# An antibody Fv against a bacterial Cro/CI family regulator

Target sequence: MSRAKRAEAKADPADVAIGARIRLFRKARGLSQQALAEVCGVTFQQIQKYERGANRVSGSMMGRIAKAVDRKIAELHGEIAGDPDDQSSLAKLLELAKSQDVQDTLLIMGELSPRDQKVVLAVARTLRDAS

Starting Fv: VH: EVQLVQSGAEVKKPGASVKVSCKASGYTFTSYAMYWVRQAPGQGLEWIGEILPLVGYTNFNEKFKSRATLTVDTSTSTAYLELSSLRSEDTAVYYCARPIVESYWGQGTLVTVSS VL: DIQMTQSPSSLSASVGDRVTITCKASQNINDDLAWFQQKPGKAPKGLIYSATTLASGVPSRFSGSGSGTDFTLTISSLQPEDFATYYCQQLFMSPLTFGQGTKVEIK

The target was a bacterial transcriptional regulator of the Cro/CI family. The site centered on a loop, Gly30 to Ser32, between a helix bearing Arg23, Lys27 and Arg29 and another bearing Gln34, Ala35, Glu38 and Val39. Phe44, Gln48, Lys67 and Asp70 lay around this core.

Nothing was assayed; all structures and effects on binding were model predictions. Binder residues are marked HC (heavy chain) or LC (light chain) and numbered sequentially along each chain, while unmarked residues belong to the target. Each mutant was built from the incumbent, the best design up to that point.

## Around Arg23, Lys27 and Arg29

The first mutant combined glutamate in place of LC Asp31, arginine in place of LC Tyr49 and tryptophan in place of LC Phe92. Introducing these swaps sharply decreased predicted affinity. LC Asp31 had formed salt bridges with Arg23 and Lys27, LC Tyr49 had rested against Ser89, and LC Phe92 against Phe44. The mutant could not be placed reliably on the target, so neither its contacts nor the swap responsible could be identified.

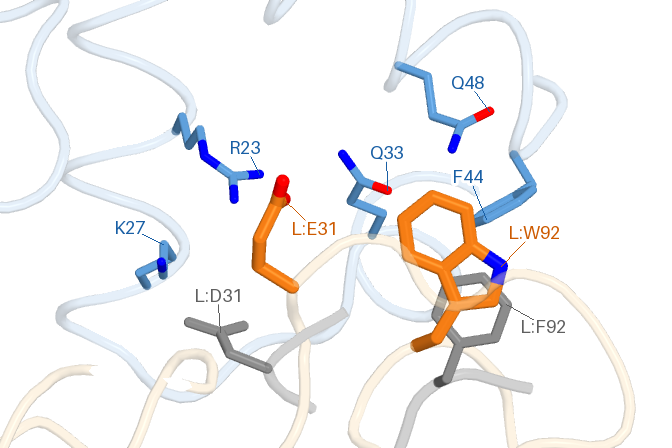
Tryptophan in place of LC Phe92 and glutamate in place of LC Asp31 near Arg23, Lys27 and Phe44, with old side chains gray, new ones orange and target residues blue. Each close-up shows one of several predicted models, with close polar atoms joined by dashes; only those that persist from model to model count as bonds in the text.

After asparagine went in place of HC Glu50 and glutamine in place of LC Asp32, the binder showed a large loss in computed affinity. HC Glu50 had only grazed Ser32, whereas LC Asp32 had paired with Arg23 and Lys27. Removing negative charge opposite this basic patch was a plausible cause, though the model settled on no dependable complex.

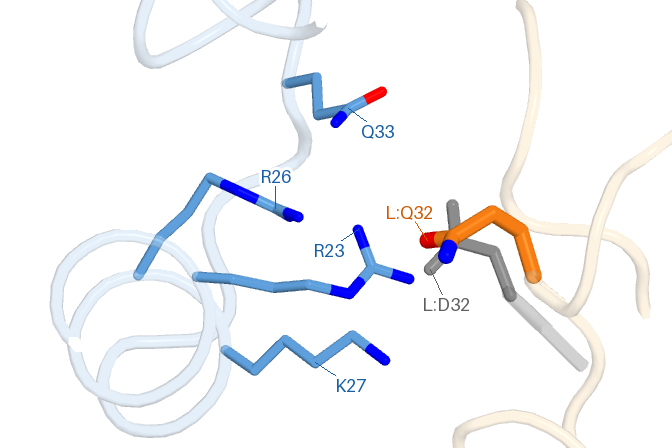
Glutamine in place of LC Asp32, overlaid on the incumbent's pose near Arg23 and Lys27.

With tryptophan in place of HC Tyr32, tyrosine in place of HC Arg98 and glutamate in place of LC Asp32, the target was predicted to be engaged less well. HC Tyr32 had lain against Ala28 and Arg29, hydrogen bonding to the latter, while HC Arg98 had no stable contact. Keeping an aromatic ring and an acid, each larger than before, was not enough in this combination, and the binding geometry became uncertain.

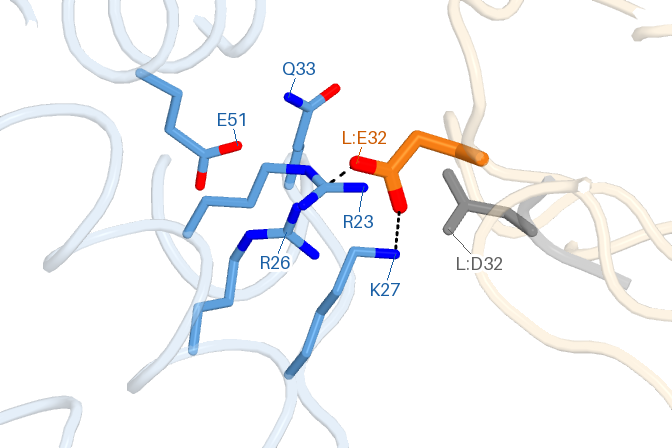
Glutamate in place of LC Asp32 near Arg23, Arg26 and Lys27.

Introducing asparagine in place of HC Tyr27, methionine in place of HC Tyr35 and glycine in place of LC Asp32 greatly decreased modelled affinity. HC Tyr27 had made no lasting contact and HC Tyr35 had only brushed Gly30, but either could have supported the antibody's own structure. Glycine also removed the acid facing Arg23 and Lys27. No trustworthy pose emerged to separate these explanations, and the starting design remained the incumbent.

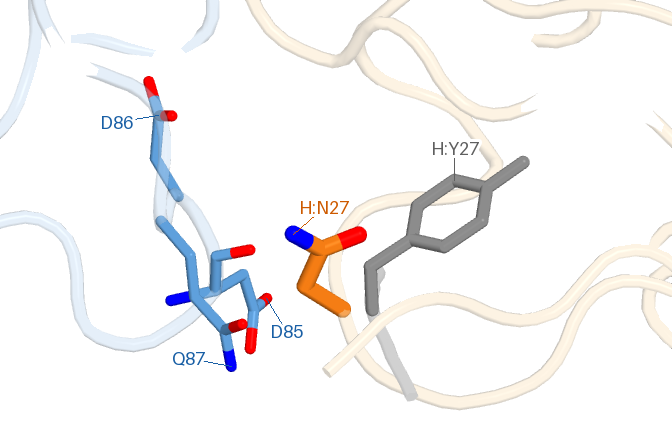
Asparagine in place of HC Tyr27, overlaid on the incumbent's pose near Asp85, Asp86 and Gln87.

## Asp70 and the flanks of the central loop

After arginine went in place of HC Leu54 and asparagine in place of LC Ser56, the binder showed a gain in predicted affinity. The leucine had scarcely reached Lys67, whereas the arginine lay against Asp70 and formed a salt bridge with it. LC Asn56 gave up the serine's backbone hydrogen bond to Ser89. The new charge pair was the likelier source of the gain, although neither swap was tested alone. Both were carried forward.

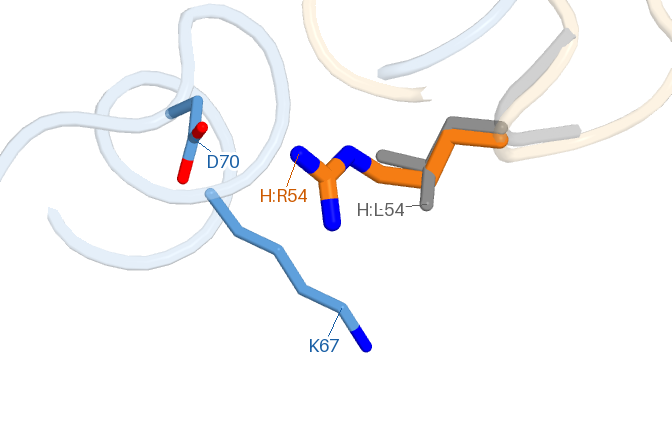
Arginine in place of HC Leu54 beside Lys67 and Asp70.

With leucine in place of HC Tyr32 and serine back in place of LC Asn56, modelled engagement was far worse than the incumbent's. The tyrosine had contacted Ala28, Arg29 and Asp85, and leucine offered neither its flat ring nor its hydroxyl. The mutant's placement was unreliable. Since the starting design had tolerated LC Ser56, suspicion fell mainly on the leucine.

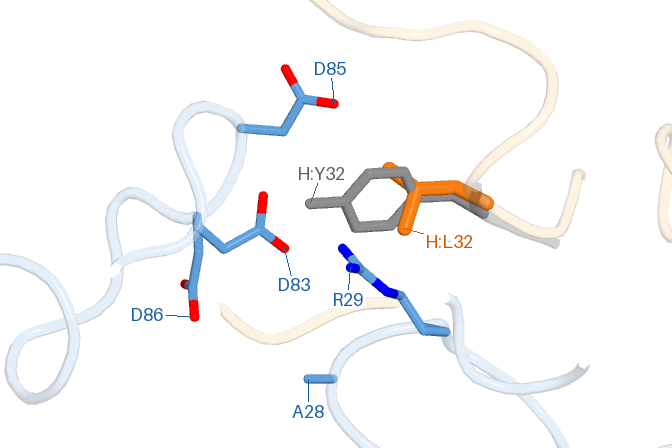
Leucine in place of HC Tyr32, overlaid on the incumbent's pose near Ala28, Arg29 and Asp85.

Introducing phenylalanine in place of HC Tyr57 decreased predicted affinity. The ring still met Ala35 and Glu38 but no longer reached Val39. Only the hydroxyl had been removed, so its extra reach or polarity apparently suited this helix face, even without an identified hydrogen bond.

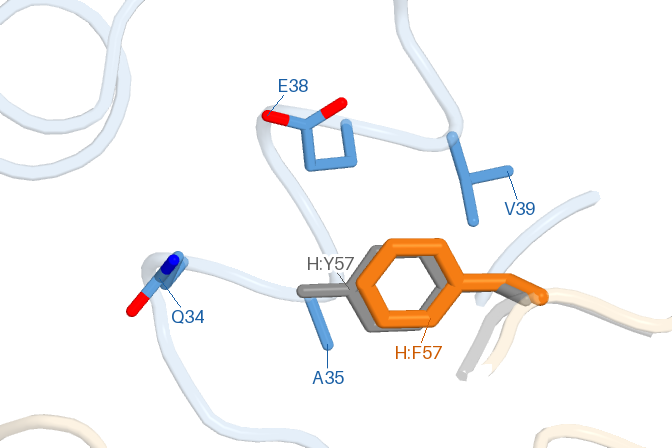
Phenylalanine in place of HC Tyr57 against Ala35, Glu38 and Val39.

After prolines went in place of HC Ile100 and HC Glu102, computed affinity stayed about level with the incumbent's. HC Pro100 kept only a light touch on Lys27 and Gly30, where the isoleucine had fitted closely, and HC position 102 had no stable contact before or after. A new backbone hydrogen bond between LC Ser94 and Gln34 may have offset the looser fit. The prolines were not kept.

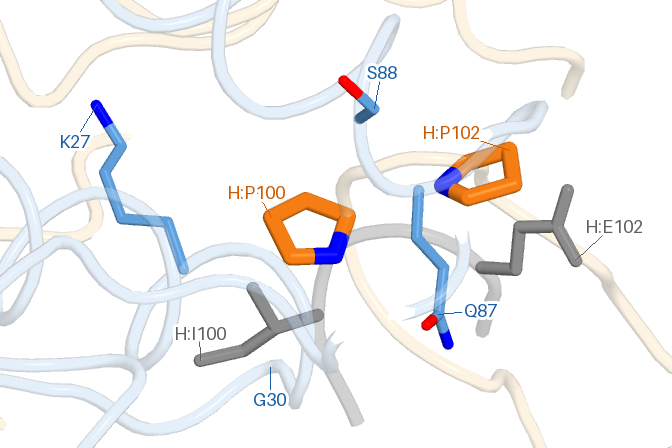
Prolines in place of HC Ile100 and HC Glu102 near Lys27, Gly30, Gln87 and Ser88.

## Arg29 and its acidic surroundings

With aspartate in place of HC Tyr32, glutamate in place of HC Tyr104 and arginine in place of LC Ser94, the target was predicted to be engaged far less well. Of the original residues, only HC Tyr32 had held steady contacts. An aspartate might have seemed a partner for Arg29, but it lacked the ring and could have been repelled by Asp85. That remained conjecture, since no convincing complex was obtained.

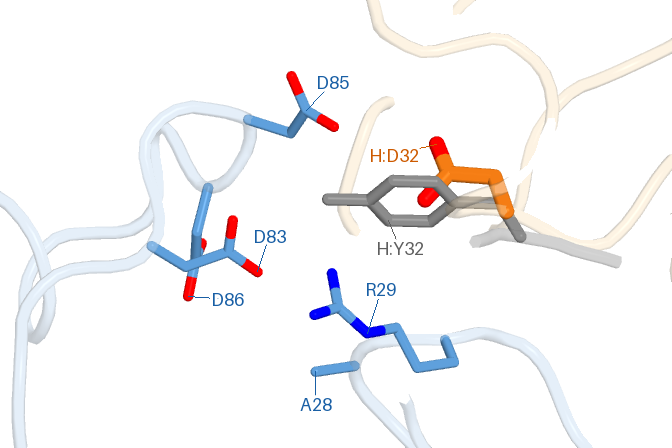
Aspartate in place of HC Tyr32, overlaid on the incumbent's pose near Arg29, Asp83 and Asp85.

Introducing lysine in place of HC Ser31, methionine in place of HC Tyr57 and glutamate in place of LC Asp31 steeply decreased expected affinity. The small serine had nestled against Arg29 and hydrogen bonded to Asp70, where a lysine may have been too long. The other swaps altered the ring facing Ala35, Glu38 and Val39 and the acid facing Arg23 and Lys27. The pose was too uncertain to apportion blame.

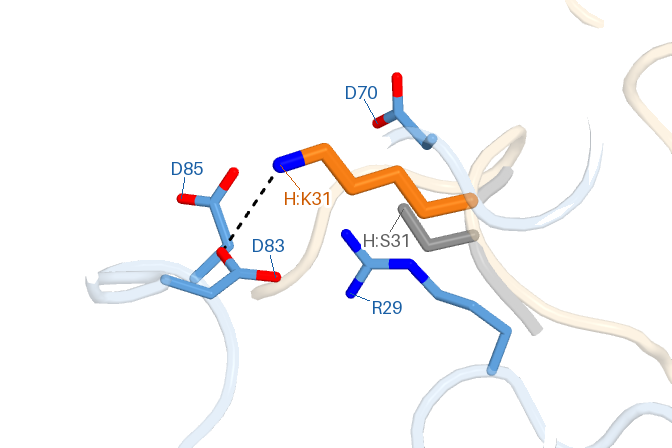
Lysine in place of HC Ser31 near Arg29 and Asp70.

After tyrosines went in place of HC Ser31 and LC Asp31, the binder showed a large loss in predicted affinity. Bulky rings replaced both the compact hydrogen-bond partner of Asp70 and the charged partner of Arg23 and Lys27. Crowding, lost charge or both could have explained this, but again the model found no reliable arrangement.

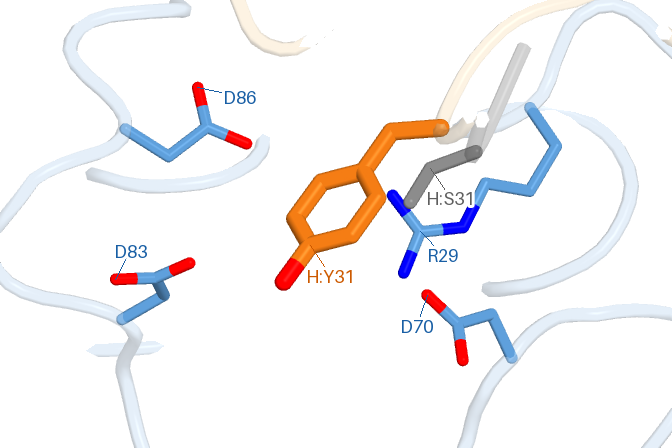
Tyrosine in place of HC Ser31 near Arg29 and Asp70.

## The edge at Gln87 to Ser89

With glutamate in place of LC Asn56, modelled engagement was about as good as the incumbent's. The asparagine had made no stable contact, and the glutamate merely skimmed Gln87, Ser88 and Ser89, suggesting that this edge contributed little. LC Asn56 stayed.

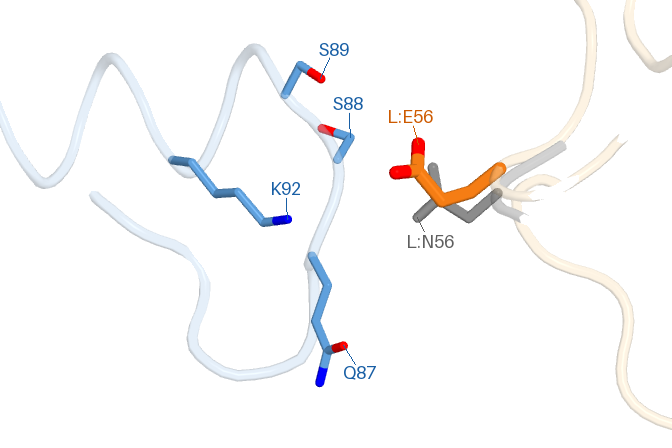
Glutamate in place of LC Asn56 near Gln87, Ser88 and Ser89.

## The Gly30 loop and the Phe44 patch

Introducing valine in place of HC Ala33 greatly increased predicted affinity. It preserved the backbone-to-backbone hydrogen bond with Arg29 and the contact with Gly30, and additionally reached Leu31. The branched side chain probably filled space that alanine had left open.

The wider interface shifted too. HC Val55 settled against Val39 and Lys67, and the LC Ser94 backbone bonded to Gln34, while HC Pro99 lost its contact with Gly30 and LC Asp32 its salt bridge with Arg23. This mutant became the incumbent.

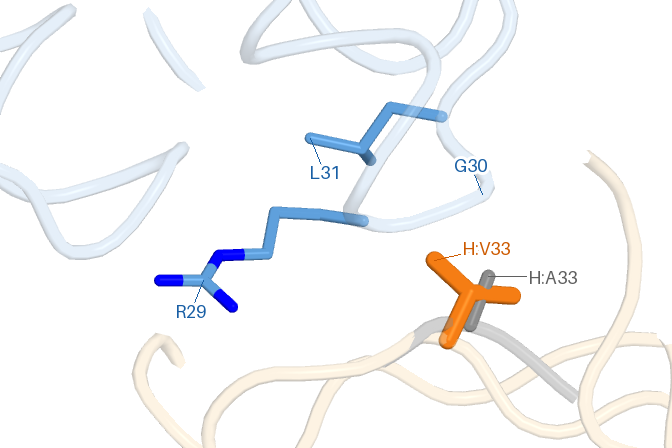
Valine in place of HC Ala33 against Arg29, Gly30 and Leu31.

After histidine went in place of LC Leu91, tyrosine in place of LC Phe92 and leucine in place of LC Met93, the binder showed a gain in computed affinity. LC Tyr92 kept the ring against Phe44 and added a hydrogen bond to Gln48. LC Leu93 maintained the nonpolar contact with Phe44, and LC His91, like its predecessor, only grazed Ser32. HC Pro99 regained Gly30, while LC Asp32 lost its salt bridge with Lys27. The new hydrogen bond was a reasonable explanation, but no swap was isolated. All three were kept.

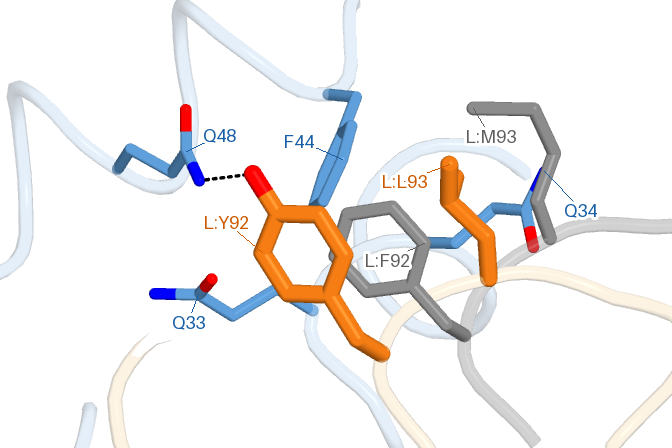
Tyrosine in place of LC Phe92 and leucine in place of LC Met93 beside Phe44 and Gln48.

## The design as a whole

That mutant was the best overall, with a confidently modelled interface and far better predicted binding than the start. It differed at HC Val33, HC Arg54, LC Asn56, LC His91, LC Tyr92 and LC Leu93.

Final Fv: VH: EVQLVQSGAEVKKPGASVKVSCKASGYTFTSYVMYWVRQAPGQGLEWIGEILPRVGYTNFNEKFKSRATLTVDTSTSTAYLELSSLRSEDTAVYYCARPIVESYWGQGTLVTVSS VL: DIQMTQSPSSLSASVGDRVTITCKASQNINDDLAWFQQKPGKAPKGLIYSATTLANGVPSRFSGSGSGTDFTLTISSLQPEDFATYYCQQHYLSPLTFGQGTKVEIK

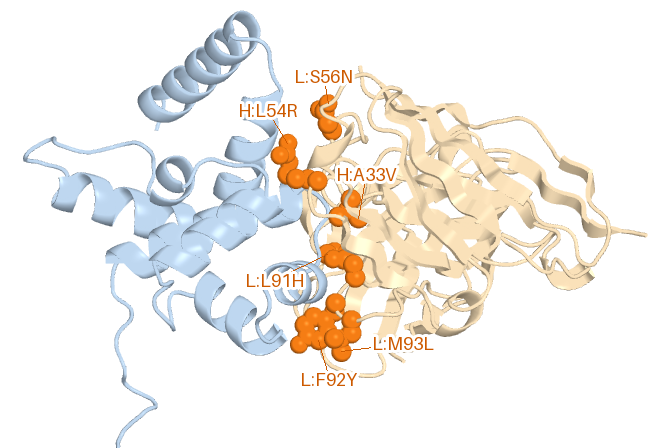
The whole final complex, with the target pale blue, the binder pale orange and side chains that differ from the start as orange spheres.

## What the target wants from a binder

At the center, the predictions favored a compact, branched hydrophobic residue at HC 33, covering Gly30 and Leu31 while its backbone bonded to Arg29. They also preferred tyrosine over phenylalanine at HC 57, facing Ala35, Glu38 and Val39. These preferences rested on single swaps and were the best supported.

Combined swaps pointed to a small polar residue at HC 31 and arginine at HC 54 for Asp70, tyrosine at HC 32 for Ala28 and Arg29, and aspartate at LC 31 for Arg23 and Lys27. At Phe44, the favored pairing was tyrosine at LC 92, also reaching Gln48, with a nonpolar neighbor at LC 93. LC 56 appeared tolerant.

The predictions argued against enlarging HC Ser31 or replacing HC Tyr32 or LC Asp31, although these changes always came with others. Every mutant that replaced LC Asp32 also fared worse, yet its salt bridges were absent from the final complex, so it seemed prudent to keep that residue without treating those bridges as essential.